User: Here is the target, a Bacillus protein annotated as group-specific protein: MEHLEKVNRPQNLDEFIQQRCIVAIDKKIEAQLFYKACMKAFGLTKVSFIGTRTFYKNLKNMGLVLKKSNNNKIYIFGLTLK

And here is the starting nanobody: QVQLVESGGGLVQAGGSLRLSCAASGFTSSDSESYWYRQAPGKEREWVAAIYGTGSFTRYADSVKGRFTISRDNAKNTVYLQMNSLKPEDTAVYYCNVTEFPDIDRRDSYWGQGTQVTVSA

In silico complex, binder last:
């Protein structure tokens, strides 16, 4: 299990989305929760590689839709975590 | 208001190819995502493929990976589905979908009328 987990760990955002996310027109997910899940999947438990600003910019550049709520939480639309 | 028109369906033998088109008219927000779905008789509509942004990021259902390719021509506001190595189980009505996210709580989802794909053995 743990050996397979190391071998199957996504190496970038594209792989994380392909491996750990499902398409769902009716779903959204809080971007900070998504960020934490992605960093955990990379094997990073601290925010030492990239900050949330750069991470959200990368999501937007891929074409994912991000919107900020009235309470300043950011959401990603059209997908969720498996 | 967005209107979607699918075309390119038809009857083809197993192993063959078809290319579906989904032409969009009306104004779409840049905050939208585009999809292909299909529905076989007696089954629920299922997701097939998705394309994001200007078209560099795509996703596919496991059943079609390696055989189908979603793409878009941004100048024509048209999304395509190239279907190769077709199998009888690919027989379905194929629908394109564009979903816009105008704000945090709303989704405007637009569907075409569908185009029939029939794959004979």
């Amino acid at each position: 299990m743990e050996h397979l987990e190391k071998v199957n760990r996504p190496q970038n955002l594209d792989e994380f989305i392909q491996q750990r996310c499902i398409v769902a027109i009716d779903k959204k997910i809080e971007a900070q929760l998504f960020y934490k899940a992605c960093m955990k999947a990379f094997g990073l438990t601290k925010v030492s590689f990239i900050g949330t600003r750069t991470f959200y910019k990368n999501l937007k550049n891929m074409g994912l839709v991000l919107k900020k709520s009235n309470n300043n939480k950011i959401y990603i639309f059209g997908l969720t975590l498996k | 208001q967005v209107q979607l028109v699918e075309s390119g369906g038809g009857l083809v033998q197993a192993g063959g190819s078809l290319r579906l088109s989904c032409a969009a008219s009306g104004f779409t927000s840049s905050d939208s995502e585009s999809y292909w779905y299909r529905q076989a008789p007696g089954k629920e509509r299922e997701w097939v493929a998705a394309i994001y942004g200007t078209g560099s990021f795509t996703r596919y259902a496991d059943s079609v990976k390696g055989r189908f390719t979603i793409s878009r021509d941004n100048a024509k506001n048209t999304v395509y589905l190239q279907m190769n190595s077709l199998k009888p189980e690919d027989t379905a009505v194929y629908y394109c979908n564009v979903t816009e996210f105008p704000d945090i709580d709303r989704r405007d989802s637009y569907w075409g009328q569908g185009t029939q794909v029939t794959v004979s053995a």

Where do they meet?

Expert: The site spans the target's strand residues V23, K28, V65, K67, Y75 and F77, loop residues I25, D26, G63 and L64, and helical residues D14, I17 and M62. Nanobody numbering is simply sequential. Every structure and binding verdict here is computed, not measured.

User: Taking that nanobody as the parent, how does the F57->W + F101->S mutant compare in affinity?

Expert: It is predicted to fall short. In CDR2, W57 gains a hydrogen bond to target D14. In CDR3, S101 keeps a backbone bond to target K67 but gives up the ring that lay against target V65 and F77. That lost hydrophobic cover may outweigh the new bond.

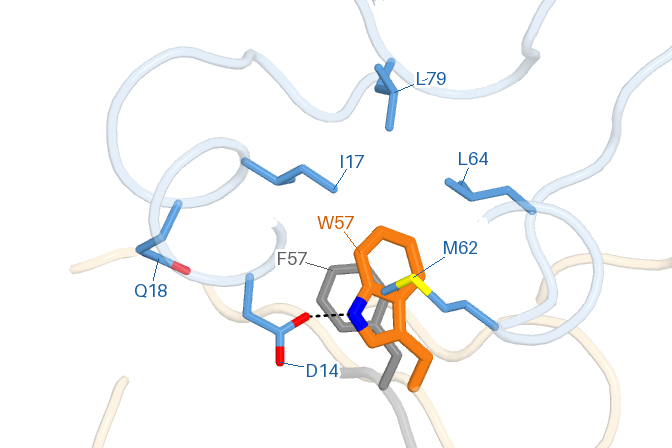
F57->W near target D14, I17 and M62, with the old side chain gray, the new one orange and target residues blue. The close-ups each come from a single predicted structure, whose polar contacts are dashed; the text follows the consensus of the predictions, so the two can differ.

User: If we swap in F57->I + I104->V, does the binder hold on any differently?

Expert: Yes, its modelled hold weakens. V104 in CDR3 keeps isoleucine's partners, including target K67, Y75 and F77. I57 touches target M62 and L64 but leaves D14 and I17. Either smaller side chain might fit less snugly.

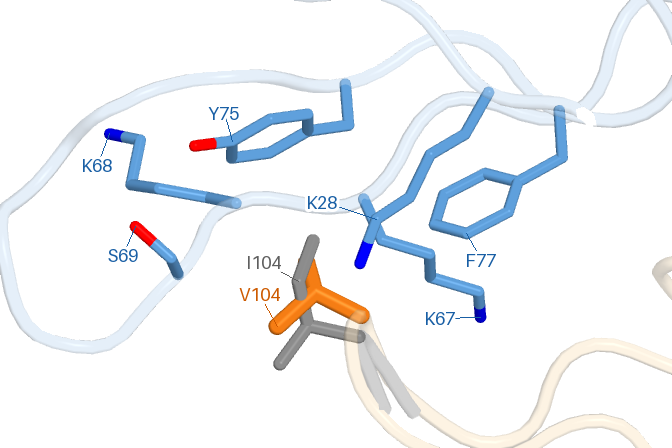
I104->V among target K28, K67, S69, Y75 and F77.

User: Evaluate S32->D + D103->Q against the parent.

Expert: It probably binds far worse, going by the prediction. Position 32 in CDR1 only grazes target V65 either way, and Q103 loses a faint touch on target F77. Nearby, binder D105 loses its salt bridge to target K28, so the damage may come indirectly through CDR3's shape.

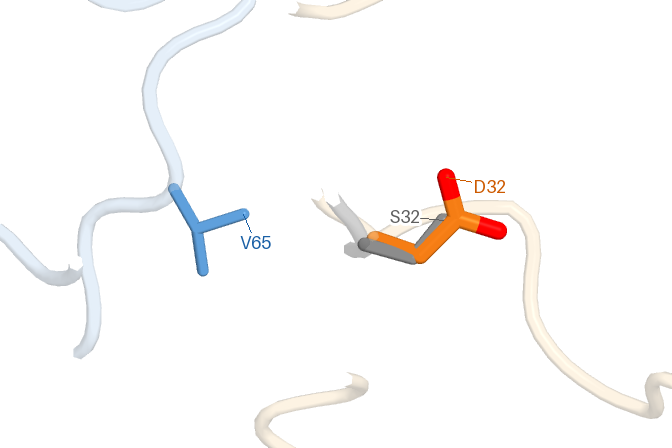
S32->D beside target V65.

User: How does Y52->W + F101->A compare?

Expert: It falls far short in predicted affinity. In CDR2, the larger W52 trades target G63 for V23, G78 and a bond to the F77 backbone. A101 still touches target F77 but cannot reach V65, and binder E33 loses its bond to that valine's backbone. Uncovering V65 is a plausible cost.

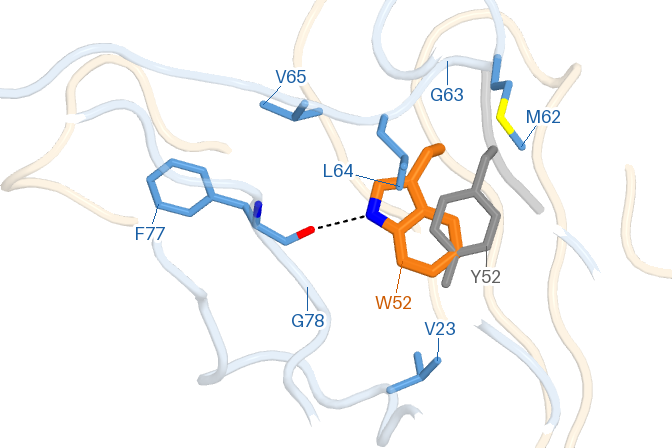
Y52->W near target V23, G63, L64 and F77.

User: Does Y35->H + N97->L change the hold?

Expert: Yes, the predicted hold is far weaker, and the model cannot place the binder reliably. In the parent, Y35 of CDR1 rests on target V23 and I25, while N97 of CDR3 skims I25. A more polar histidine may suit those greasy residues poorly, but there are no dependable new contacts to check.

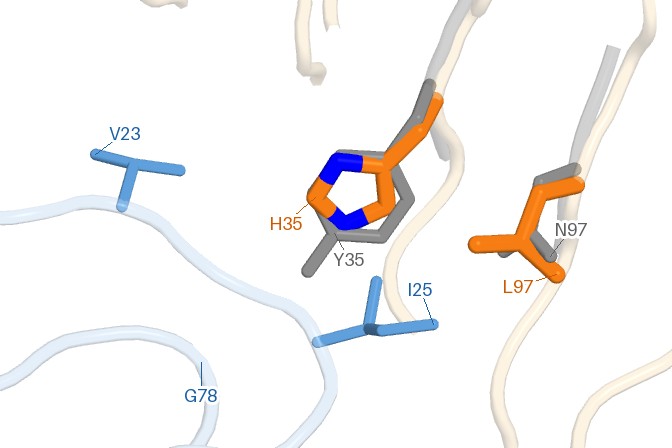
Y35->H + N97->L with target V23, I25 and G78.

User: What is the effect of D31->F + I104->Q?

Expert: The mutant is expected to underperform badly. D31 in CDR1 forms a salt bridge with target K67, whereas F31 finds no lasting partner. Q104 bonds to the target's K68 backbone but abandons isoleucine's seat on K67, S69, Y75 and F77. A charge pair and a hydrophobic anchor vanish together, and either could matter.

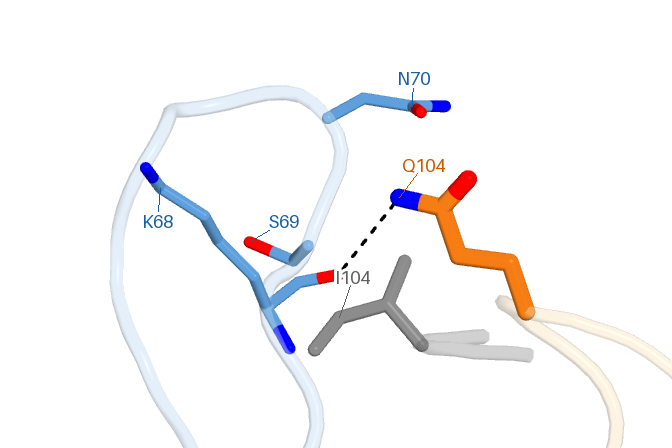
I104->Q near target K68, S69 and N70, with the old binder laid onto the new pose.

User: Where does D105->G + R107->T stand relative to the parent?

Expert: Far behind in predicted affinity. These CDR3 residues face opposite charges: D105 pairs with target K28, and R107 lies against target D26. G105 drops out of the interface, T107 merely brushes target I25, and binder I104 loses its backbone bond to K28. Charge matching may help position this loop.

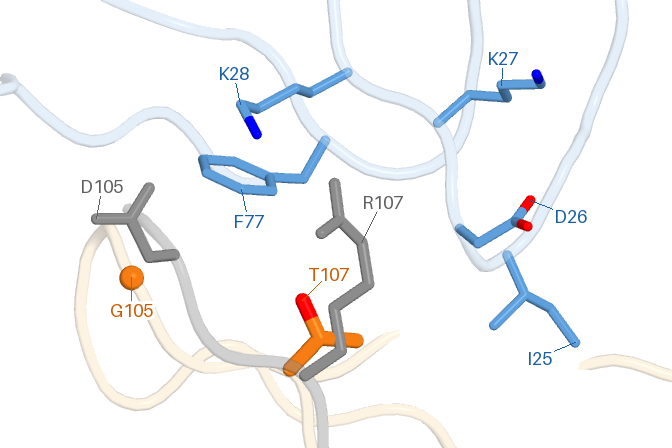
D105->G + R107->T near target I25, D26 and K28.

User: With F101->K + I104->G, does the grip change?

Expert: Yes, the computed grip is much weaker. K101 still reaches target V65 and F77, but brings a positive charge beside target K67. G104 makes backbone bonds to target K28 and K68, yet has no side chain to cover Y75 and F77. The extra backbone bonding apparently cannot replace hydrophobic bulk.

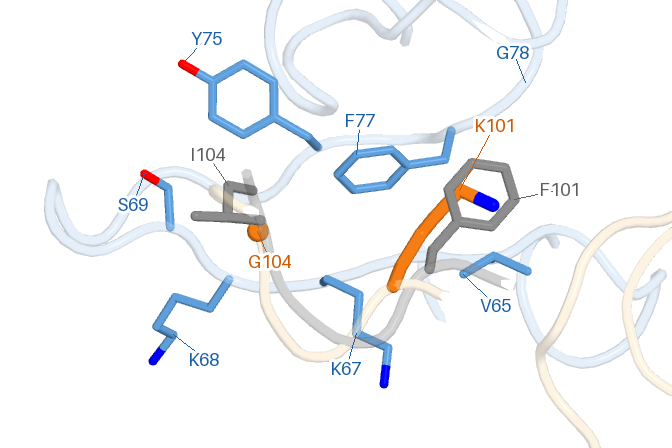
F101->K + I104->G near target V65, K67, Y75 and F77.

User: Assess S32->D + Y52->H.

Expert: It likely binds far worse, with no trustworthy predicted arrangement. The parent's Y52 lies against target G63 and L64, where histidine would offer less nonpolar surface. However, S32->D also appears in an earlier poor mutant, so the cause stays open.

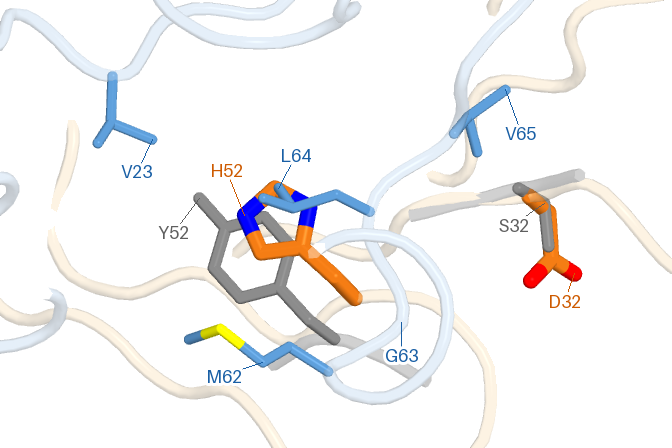
S32->D + Y52->H near target G63, L64 and V65.

User: How does Y35->F + Y52->S measure up?

Expert: It is predicted to trail the parent. F35 preserves the contacts with target V23 and I25. S52 bonds to the target's M62 backbone but no longer reaches L64, and binder E33 loses its bond to target V65. Losing the ring at 52 may be costly, though the missing hydroxyl at 35 could contribute.

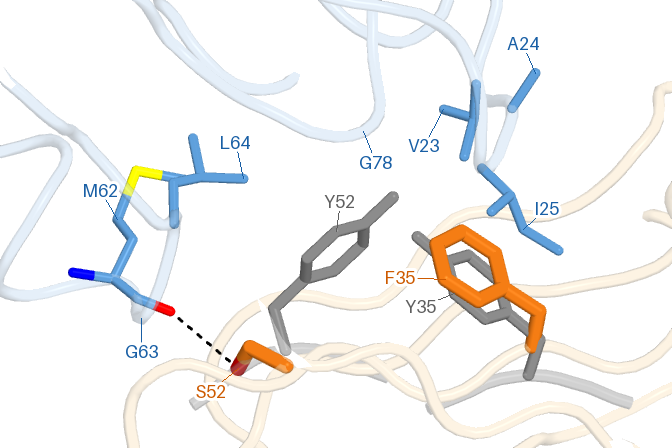
Y35->F + Y52->S near target V23, I25, M62 and L64.

User: Does the binder hold differently with S32->N + D103->F?

Expert: Yes, it loses much of its modelled hold. N32, like serine, hardly meets target V65, and F103 loses aspartate's glancing contact with target F77. Binder I104's backbone bond to target K28 disappears, but the contacts explain little of so large a drop.

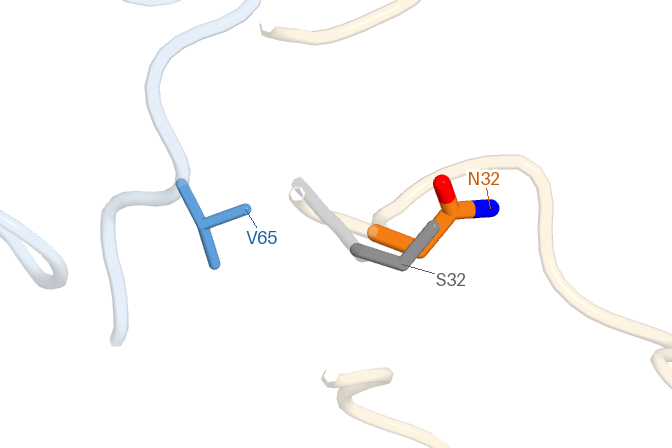
S32->N beside target V65.

User: Evaluate F57->L + F101->Y.

Expert: It probably outperforms the parent, according to the model. L57 leaves target D14 and nestles among I17, M62 and L64, while binder G53 and S56 gain bonds to the target backbone at G63 and M62. Y101 keeps a ring on target V65 and F77 and bonds to the I25 backbone, presumably through its hydroxyl, though the backbone bond to K67 goes. Neither mutation can be credited alone, and both carry forward in the new parent.

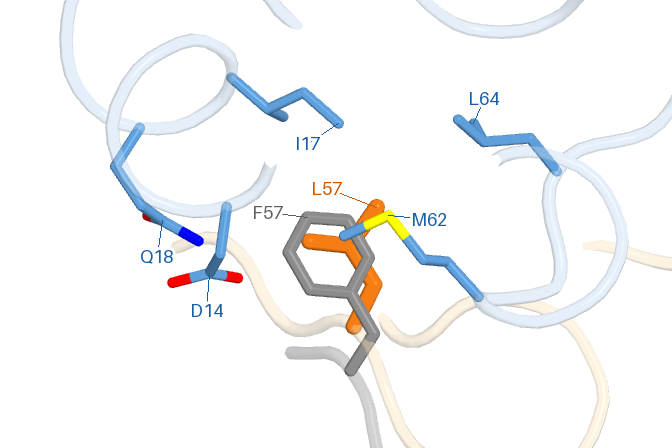
F57->L near target D14, I17, M62 and L64.

User: How does A50->S + Y101->R compare with this new parent?

Expert: Its predicted affinity is lower. Position 50 in CDR2 stays at the fringe of target V23. R101 retains tyrosine's partners and adds a backbone bond to target K67, but binder E33 leaves target V65 and binder Y35 leaves target V23. A flexible, charged chain may support its neighbours less well than a ring.

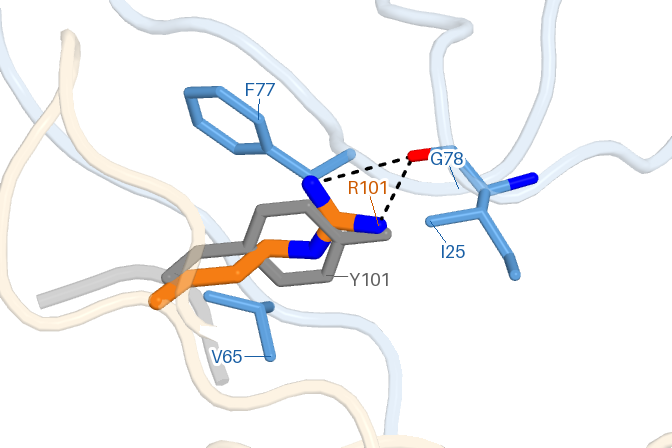
Y101->R near target I25, V65 and F77.

User: If we swap in Y52->F + P102->I, is the hold any different?

Expert: Yes, it is predicted to hold on better. F52 keeps target G63 and L64 and adds V23, suggesting that a ring without the hydroxyl suits this nonpolar spot. I102, like proline, only skims target K67, but may let CDR3 resettle: binder Y101 now lies against target I25, and binder I104 gains target K28 while leaving F77. This mutant becomes the parent, with the credit unassigned.

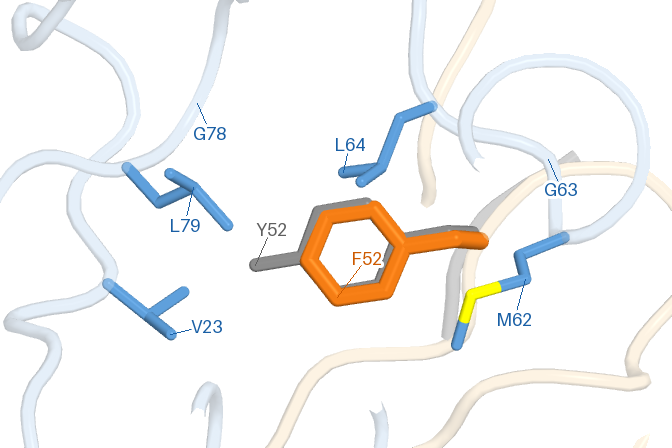
Y52->F near target V23, G63 and L64.

User: Assess Y35->A + D103->S against that parent.

Expert: It is expected to do far worse. Alanine cannot reach target V23 and I25 as tyrosine does, and S103 remains peripheral. Binder Y101 also stops leaning on target I25, and binder E33 leaves target V65, so removing the ring plausibly loosens the surrounding interface.

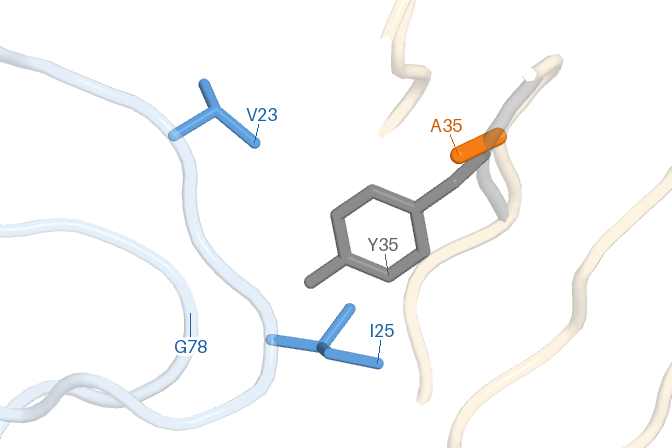
Y35->A near target V23, I25 and G78.

User: How does G53->T + I102->H compare?

Expert: It comes up short in the prediction. G53 in CDR2 bonds backbone to backbone with target G63. T53 loses that bond, and binder S56 loses its own to target M62. H102 stays marginal near target K67. Glycine may allow a close approach that branched threonine obstructs.

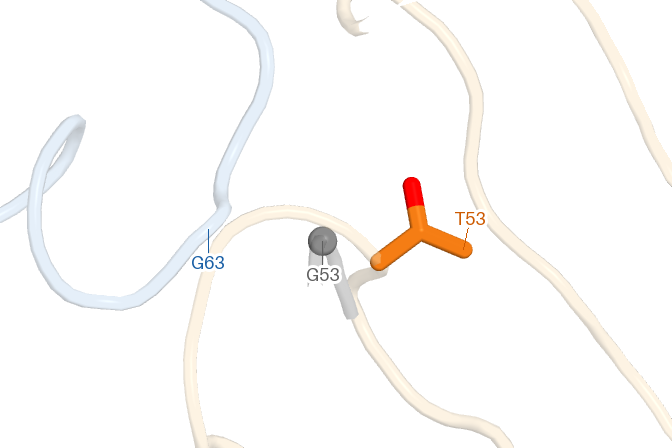
G53->T beside target G63.

User: Does Y35->F + Y101->Q alter the grip?

Expert: Yes, the modelled grip loosens. F35 again keeps target V23 and I25. Q101 touches target V65, K67 and F77 but loses tyrosine's hydrogen bond and side-chain contact with I25. That seems the likelier cost, although Y35->F is never seen alone.

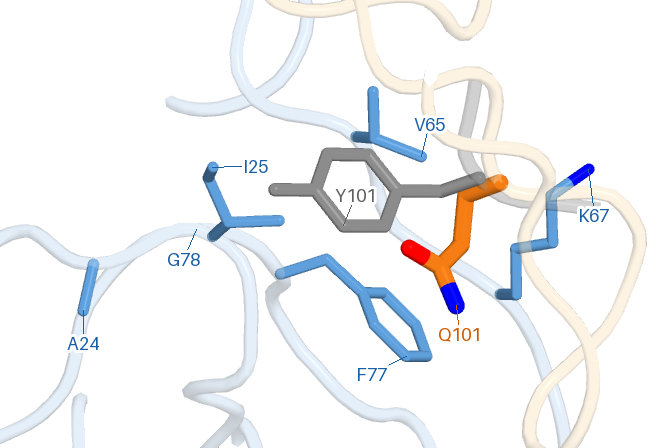
Y101->Q near target I25, V65, K67 and F77.

User: Evaluate D31->F + S109->N.

Expert: It probably underperforms by a wide margin in the model. F31 again forfeits the salt bridge to target K67 without finding a new partner, and binder E33 leaves target V65. Position 109 in CDR3 only brushes target I25, before and after. The repeated pattern suggests that the aspartate matters.

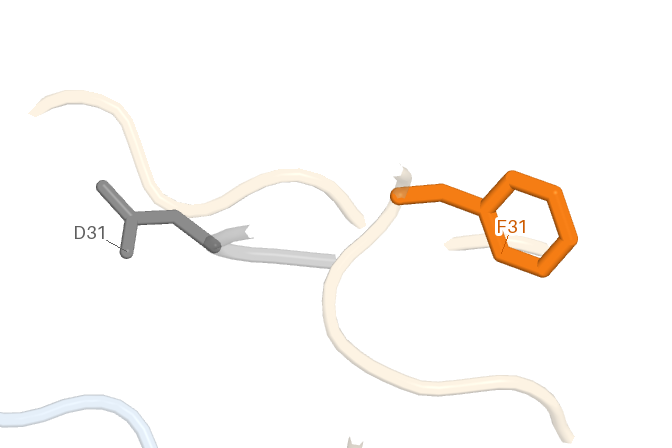
D31->F, with the old binder laid onto the new pose and no target residue close enough to draw.

User: Which design comes out best overall?

Expert: The one carrying Y52->F + F57->L + F101->Y + P102->I. It is predicted to bind far better than the start, with a confidently modelled interface.

Its sequence is: QVQLVESGGGLVQAGGSLRLSCAASGFTSSDSESYWYRQAPGKEREWVAAIFGTGSLTRYADSVKGRFTISRDNAKNTVYLQMNSLKPEDTAVYYCNVTEYIDIDRRDSYWGQGTQVTVSA

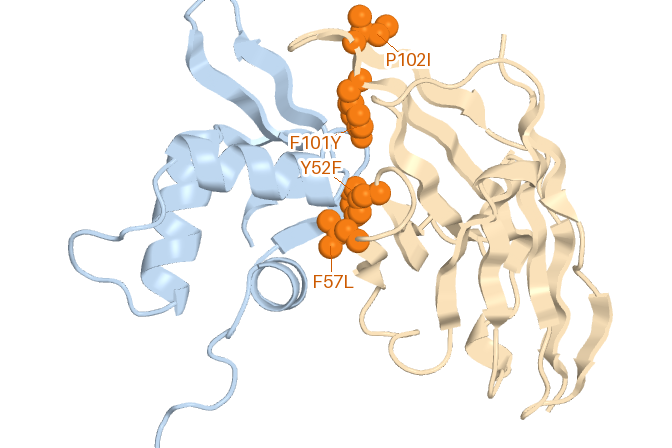
The whole final complex, with the target pale blue, the binder pale orange and side chains that differ from the start as orange spheres.

User: What does this target want from a binder?

Expert: The predictions favor hydrophobic cover with well-placed hydrogen bonds. Binder Y35, supported by framework Y37, W47 and W111, covers target V23 and I25. At 101 they favor tyrosine, whose ring spans target I25, V65 and F77 and which also bonds to the I25 backbone. In CDR2 they favor phenylalanine at 52 and leucine at 57 around target L64, with G53 and S56 bonding to the target backbone.

Around that core, they favor acidic D31 facing target K67, E33 bonding to the target's V65 backbone, and a nonpolar I104 against target Y75. Binder D105 and R107 look worth keeping near target K28 and D26, though the D105 salt bridge is absent from the final model.

They disfavor losing the rings at 35 and 52, small or long flexible residues at 101, glycine or glutamine at 104, threonine at 53 and phenylalanine at 31. Changes at 32 and 103 also accompany large predicted losses despite minimal contact. Because all mutations come in pairs, each single-position preference remains an inference.